# Designing a nanobody against PTS galactitol transporter subunit IIB

The target was PTS galactitol transporter subunit IIB, from the Terrabacteria group.

Target sequence: MKKVLIICGTGVATSTVVAAKVRDHLAEKGIGATVAQGKVMDLVGGDVDADLIVATTDVPASVTVPVIRALPLLTGMGQDEVLDEISRALS

Starting nanobody, numbered sequentially along the chain: EVQLVESGGGLVQTGDSLRLSCAASGSSIRILQSAWFRQAPGKQRELVARVYIDGSTEYADFAKVRFTISRDTAKQTVYLQMSSLRPEDTAVYYCAVSSLRRTYWGQGTQVTVSS

A model of the two together, with the target as the first chain:
Amino acid sequence: MKKVLIICGTGVATSTVVAAKVRDHLAEKGIGATVAQGKVMDLVGGDVDADLIVATTDVPASVTVPVIRALPLLTGMGQDEVLDEISRALS
Amino acid sequence: EVQLVESGGGLVQTGDSLRLSCAASGSSIRILQSAWFRQAPGKQRELVARVYIDGSTEYADFAKVRFTISRDTAKQTVYLQMSSLRPEDTAVYYCAVSSLRRTYWGQGTQVTVSS
């Protein structure tokens, strides 16, 4: 089971909105993945337990887990393209 | 199995330019992002530059003006163009290529900048 980690700034509401959009899109596409929410501090110190990070904020430079930069999921501008990129990465 | 082939390092003079290359071969994988890291003697490994799947880039402060990361997706190759090299850029440079489940690392290529 693939694991997606949602990273937003300090707002719990923003990460919940982003996580919901990702979950809905993946369900619509029939892609099995777990979507968890986290904080930037969870990425410090290595050992990130995720296959893909979807982030609306900068992540630590040391992170090597793939990151899709997903600010459009908050703004709405260009969000379909980002969602497609996420589903393609997980396929 | 994916193999990374790094090239372009060497000994150069202050002010010179170098272009590092890192080609992924061996099997067809979906590359989601690529990066260059470096490690100087006695220091921790640090990000130089990263290119994300959408083509956007991130640079360390020391690299923003002098270095450019680029990629050729058809060749599965990532490049680091380094200009105006300084002795403090001396380090082993590592290519990192990430797929969904795995980050692949090159063996490193030495860049040495003499005064």

All structures and binding effects here are computed estimates, and only experiments could confirm them.

## Round 1: R30W/S99L

In the starting nanobody, R30 of CDR1 grazed the target's helical R88 and A89, while S99 of CDR3 just reached target P66. With R30W/S99L, the modelled interaction got much weaker, and the nanobody could not be placed reliably. Two larger, greasy side chains may have been hard to accommodate at the rim, though neither could be blamed alone. The starting design remained the template.

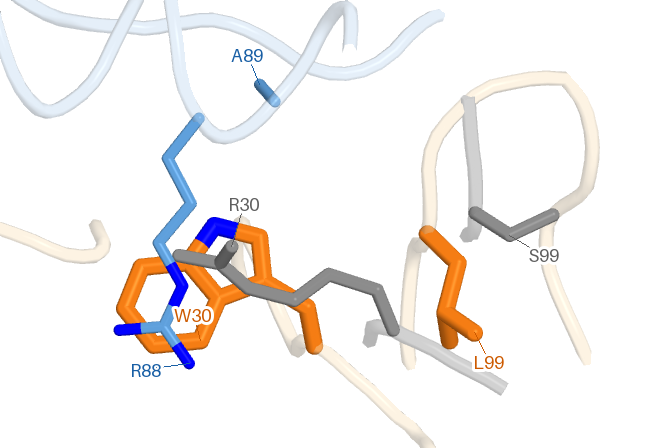
R30W/S99L near target R88 and A89, with old side chains in gray, new ones in orange and target residues in blue. These views use one predicted model apiece and draw its polar contacts as dashes; the text follows the consensus of the predictions, so the two can differ.

## Round 2: Q33M/L100F

Q33 in CDR1 lay against target P66 and hydrogen-bonded to the V67 backbone, and L100 in CDR3 rested on target K2, D51 and L90. Q33M/L100F improved predicted binding and became the template.

M33 gave up the hydrogen bond and nestled against target T64 and V67, while F100 kept the leucine's partners. The nanobody's R30 also gained a salt bridge to target E85, and its R101 a hydrogen bond to the target's M1 backbone. Fuller nonpolar packing was a plausible cause, but the two contributions could not be separated.

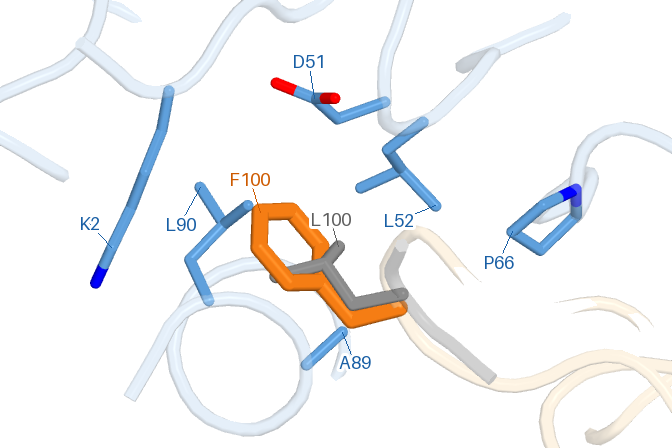
L100F among target K2, D51, L52 and L90.

## Round 3: Y52N/F100L

Y52 in CDR2 covered V67 and R69 on a target strand, and F100 sat against target K2, D51 and L90. Y52N/F100L came out far behind in the prediction, with no dependable binding mode. Leucine had been tolerated at 100 in the starting design, which cast suspicion on Y52N. Asparagine probably could not cover the strand as the ring had, although that mutation was not tested alone.

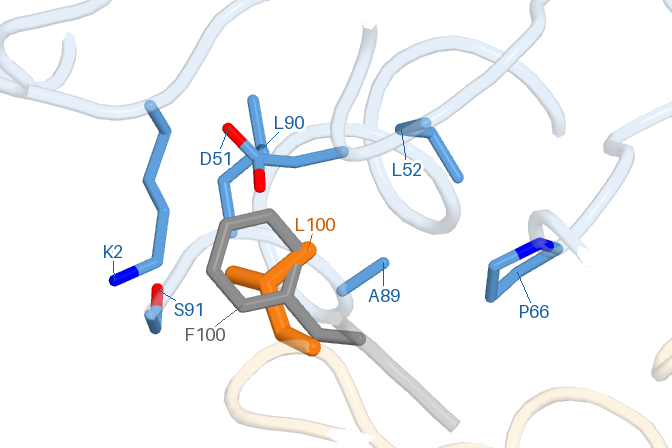
F100L beside target K2, D51 and L90.

## Round 4: I31K

I31 in CDR1 had no persistent contact with the target. Even so, I31K was predicted to destabilize the complex severely, leaving its arrangement uncertain. The contacts offered no explanation, and the template kept its isoleucine.

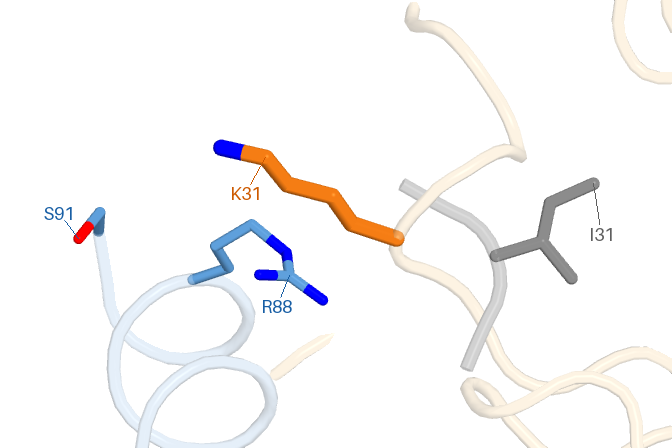
I31K near target R88 and S91.

## Round 5: T103P

T103 in CDR3 hydrogen-bonded to the backbone of target T64. Predicted binding was reduced by T103P, which was not kept.

The proline still touched T64 but lost the hydrogen bond, having neither a hydroxyl nor an amide hydrogen to donate. That loss may have accounted for the cost. Nearby, the nanobody's R101 traded its bond to target M1 for a main-chain bond with target D51.

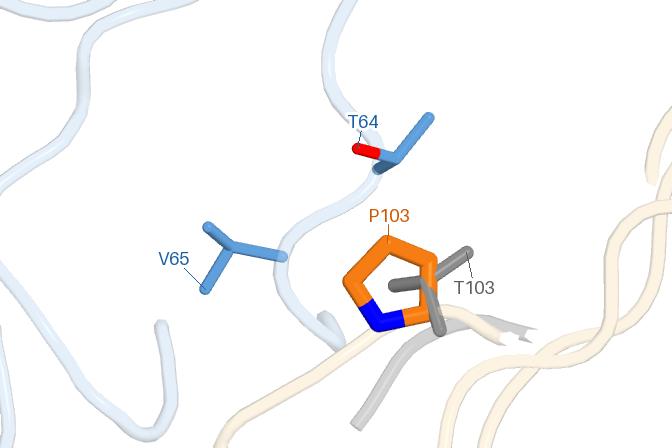
T103P next to target T64 and V65.

## Round 6: R101Y

R101 in CDR3 formed a salt bridge with target D51, leaned on K2 and D51, and hydrogen-bonded to the M1 backbone. R101Y was predicted to diminish binding sharply, and no convincing complex emerged. Tyrosine offered bulk but no charge, so this acidic spot probably needed its positive partner.

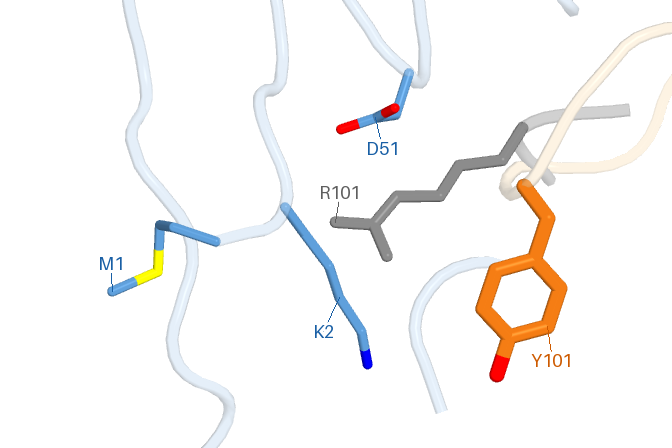
R101Y with target M1, K2 and D51.

## Round 7: L32E

L32 in CDR1 lay on target P66 and A89. The modelled interaction became far weaker with L32E, and the nanobody's position was poorly defined. Pressing a carboxylate against proline and alanine would strip its water without supplying a polar partner, a likely reason for the penalty.

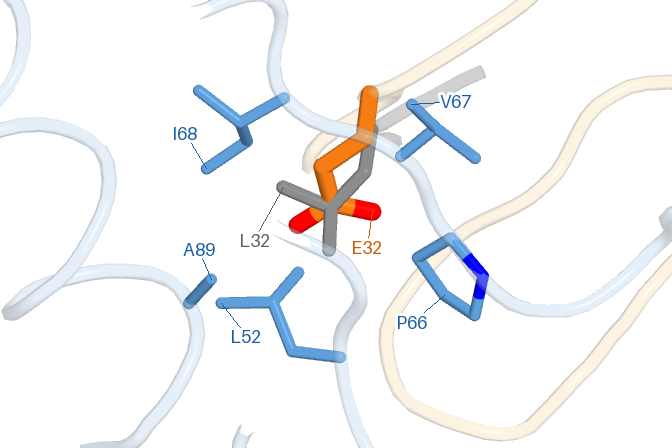
L32E beside target P66, I68 and A89.

## Round 8: S98V

S98 in CDR3 touched target P66 and hydrogen-bonded to the T64 backbone. S98V fell well behind the template in the prediction and gave no trustworthy placement. Valine lacks the hydroxyl and adds a branch close to the main chain, so it may have both removed a bond and crowded the target loop.

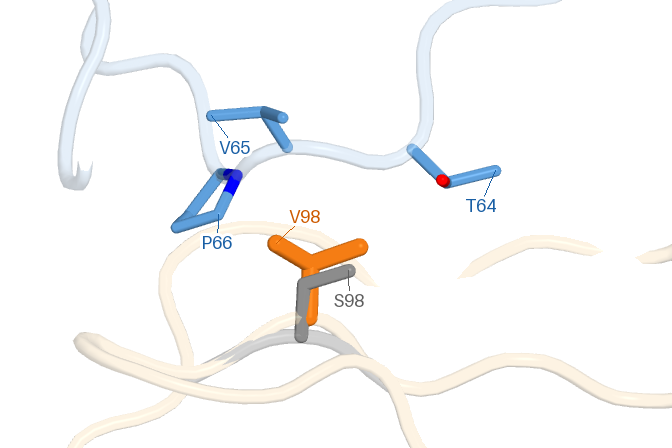
S98V, overlaid on the template's pose, beside target T64, V65 and P66.

## Round 9: R50G/Y52I

R50 in CDR2 hydrogen-bonded to the backbone of target P60, A61 and V63 and rested against A61, while Y52 covered target V67 and R69. Predicted binding was greatly reduced for R50G/Y52I, with no settled orientation. Glycine removed the side chain that held the loop, and isoleucine removed the flat ring over the strand. Either could have been responsible.

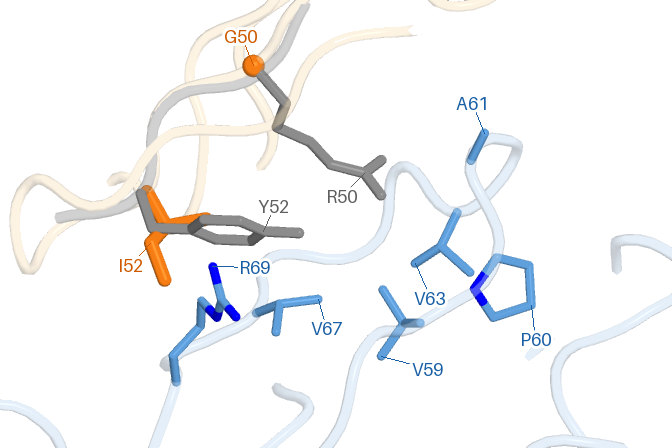
R50G/Y52I, overlaid on the template's pose, with target P60, A61, V63, V67 and R69.

## Round 10: S99R

S99 in CDR3 made only glancing contact with target P66. S99R was predicted to stabilize the complex and was carried into the template.

The arginine itself hardly engaged the target in this model. Its neighbours did more, with F100 reaching target L52 and R101 forming a main-chain hydrogen bond with target D51. The benefit may therefore have been indirect, through a better-seated CDR3.

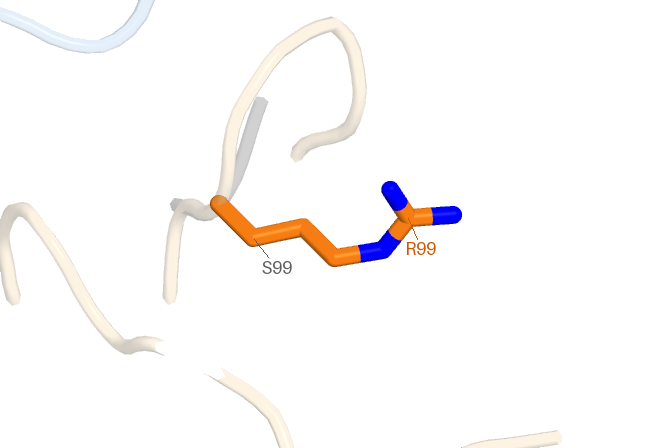
S99R, with no target residue close enough to be drawn.

## Round 11: R50N/S98V

R50 still held the backbone of target P60, A61 and V63, and S98 lay against target P66. R50N/S98V made the modelled interaction much weaker, and docking became unreliable. Asparagine was probably too short to span the loop. However, S98V had been very costly alone on the previous template, so the result said little about R50N itself.

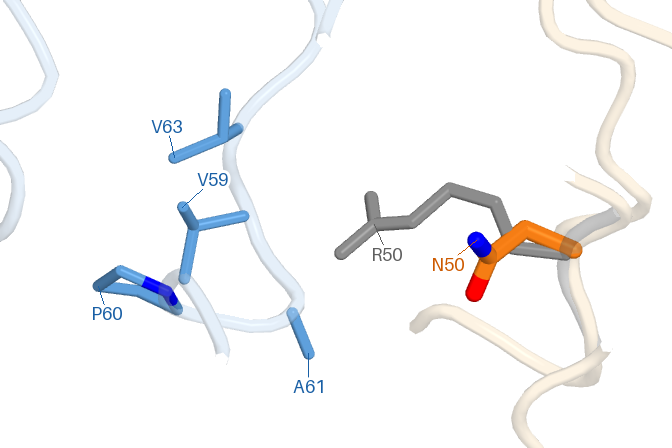
R50N, overlaid on the template's pose, facing target V59, P60, A61 and V63.

## Round 12: I31K/E58D

I31 in CDR1 still lacked a lasting target contact, and E58 in CDR2 only brushed target V59. I31K/E58D came out ahead in the prediction and became the template.

K31 hydrogen-bonded to the backbone of S91, the target's last residue, while D58 remained peripheral. The nanobody's R50 extended its bonding to the target's V59 backbone, and its I53 gained contact with target P66 and a main-chain bond with V67. In exchange, L32 left target P66 and A89, and R30 no longer lay against R88.

This suggested a shift of the grip toward CDR2. Since I31K alone had been strongly unfavorable in round 4, the difference presumably involved E58D, the newly acquired R99, or both.

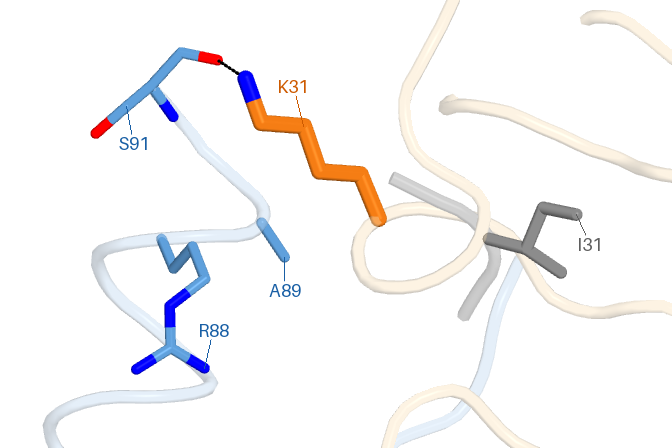
I31K near target R88, A89 and S91.

## Round 13: R50Y/D58N

R50 now bonded to the backbone of target V59, P60, A61 and V63, with D58 at the fringe near V59. R50Y/D58N was predicted to destabilize the complex badly, and no credible arrangement was found. A tyrosine hydroxyl could hardly replace the spread of donors on arginine. That seemed the likelier cause, though removing the charge at 58 may have contributed.

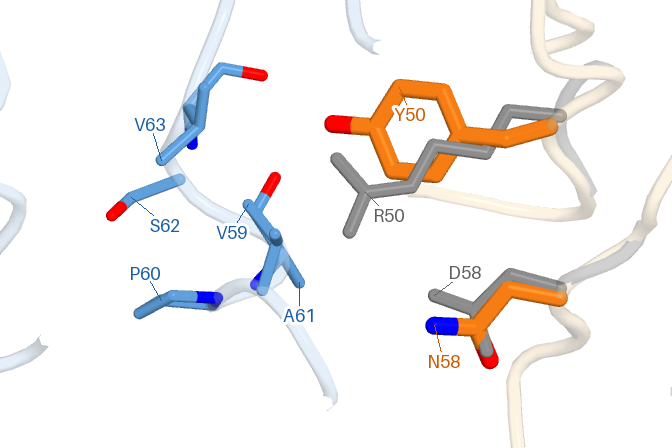
R50Y/D58N, overlaid on the template's pose, beside the target loop from V59 to V63.

## Round 14: I53K

I53 in CDR2 fitted against target P66, I68 and A89, and its main chain hydrogen-bonded to that of V67. Predicted binding dropped steeply with I53K, and the model could not settle on a complex. The likely problem was a charge forced into a nonpolar patch, much as with L32E, which had also faced P66 and A89.

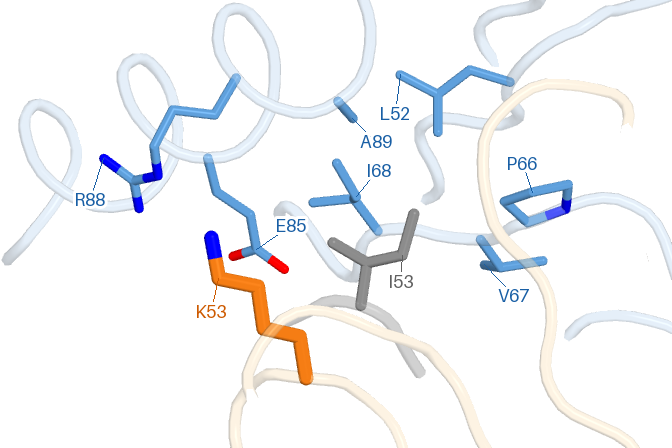
I53K among target P66, V67, I68 and A89.

## Round 15: M33Q/R102S

M33 in CDR1 lay across target T64, P66 and V67, whereas R102 in CDR3 had no consistent partner on the target. The modelled interaction got weaker with M33Q/R102S, so the template stood.

Q33 touched P66 and hydrogen-bonded to the backbone of target T64, V65 and V67, and S102 stayed clear. Other bonds appeared, including nanobody S56 to target R69, but K31 lost target S91 and R50 lost V59 and P60. Added hydrogen bonds thus did not guarantee a gain. Together with round 2, this hinted that methionine suited position 33 better, although neither round isolated it.

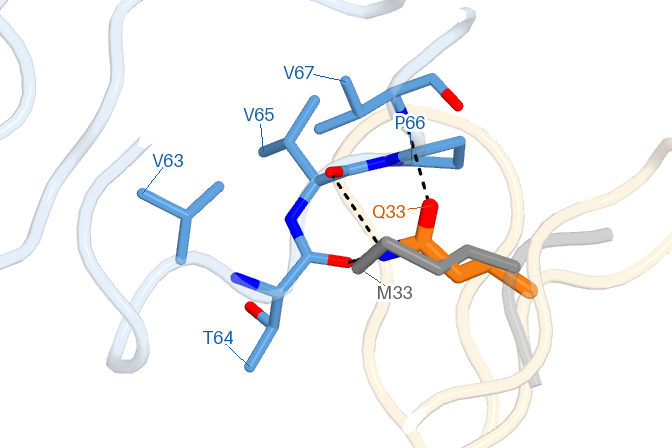
M33Q against target T64, V65, P66 and V67.

## Round 16: S56W/F100K

S56 in CDR2 skimmed target R69, and F100 in CDR3 rested on target K2, D51 and L90. S56W/F100K was predicted to diminish binding greatly, leaving no well-defined complex. Lysine might have paired with D51, but it also put a positive charge near K2 and took the ring away from L90. Crowding by the tryptophan was another possibility.

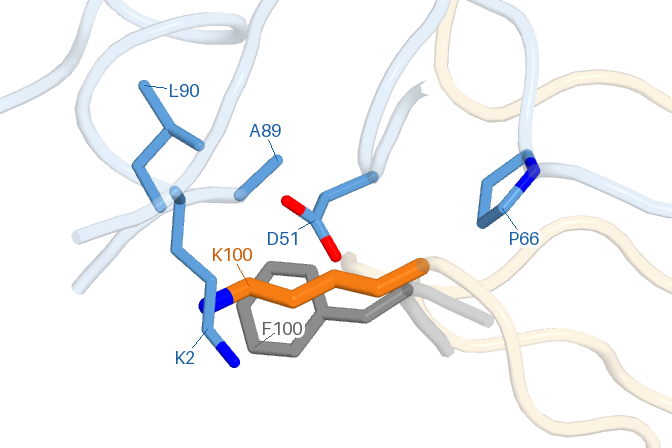
F100K, overlaid on the template's pose, with target K2, D51 and L90.

## The final design

The best design was the round 12 template, carrying I31K/Q33M/E58D/S99R/L100F. It came out far ahead of the starting nanobody in the prediction, with a confidently modelled interface.

Final sequence: EVQLVESGGGLVQTGDSLRLSCAASGSSIRKLMSAWFRQAPGKQRELVARVYIDGSTDYADFAKVRFTISRDTAKQTVYLQMSSLRPEDTAVYYCAVSRFRRTYWGQGTQVTVSS

In the final model, the nanobody's R99 hydrogen-bonded to the backbone of target A89 and S91, so it may also have helped directly. R101 formed salt bridges with target D49 and D51, and D54 lay along target I68 and R69. Nanobody R30 sat close to the like-charged target R88, a possible liability.

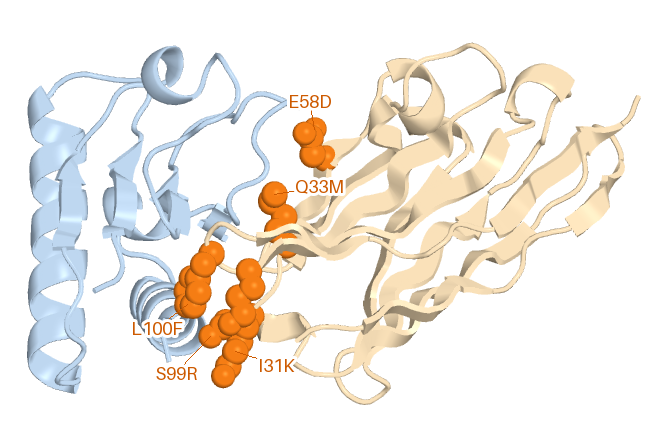
The final complex, with the target in pale blue, the nanobody in pale orange and side chains that differ from the start as orange spheres.

## What this target wants from a binder

The predictions favored nonpolar cover over the target's T64 to R69 stretch and the adjoining helix, supplied by the nanobody's M33, Y52, I53 and F100. Around that core, they favored arginine at 50 for the backbone of the target's V59 to V63 loop, and arginine at 101 for target D49 and D51. Small hydroxyl-bearing residues suited 98 and 103 near target T64. Arginine at 99 was favored near the target's C-terminus, but lysine at 31 only alongside R99 and D58.

The predictions argued against charges facing target P66 and A89, tyrosine at 101, valine at 98 and proline at 103. Every variant that replaced R50 or Y52 also fared much worse in the models, though always with a second mutation present.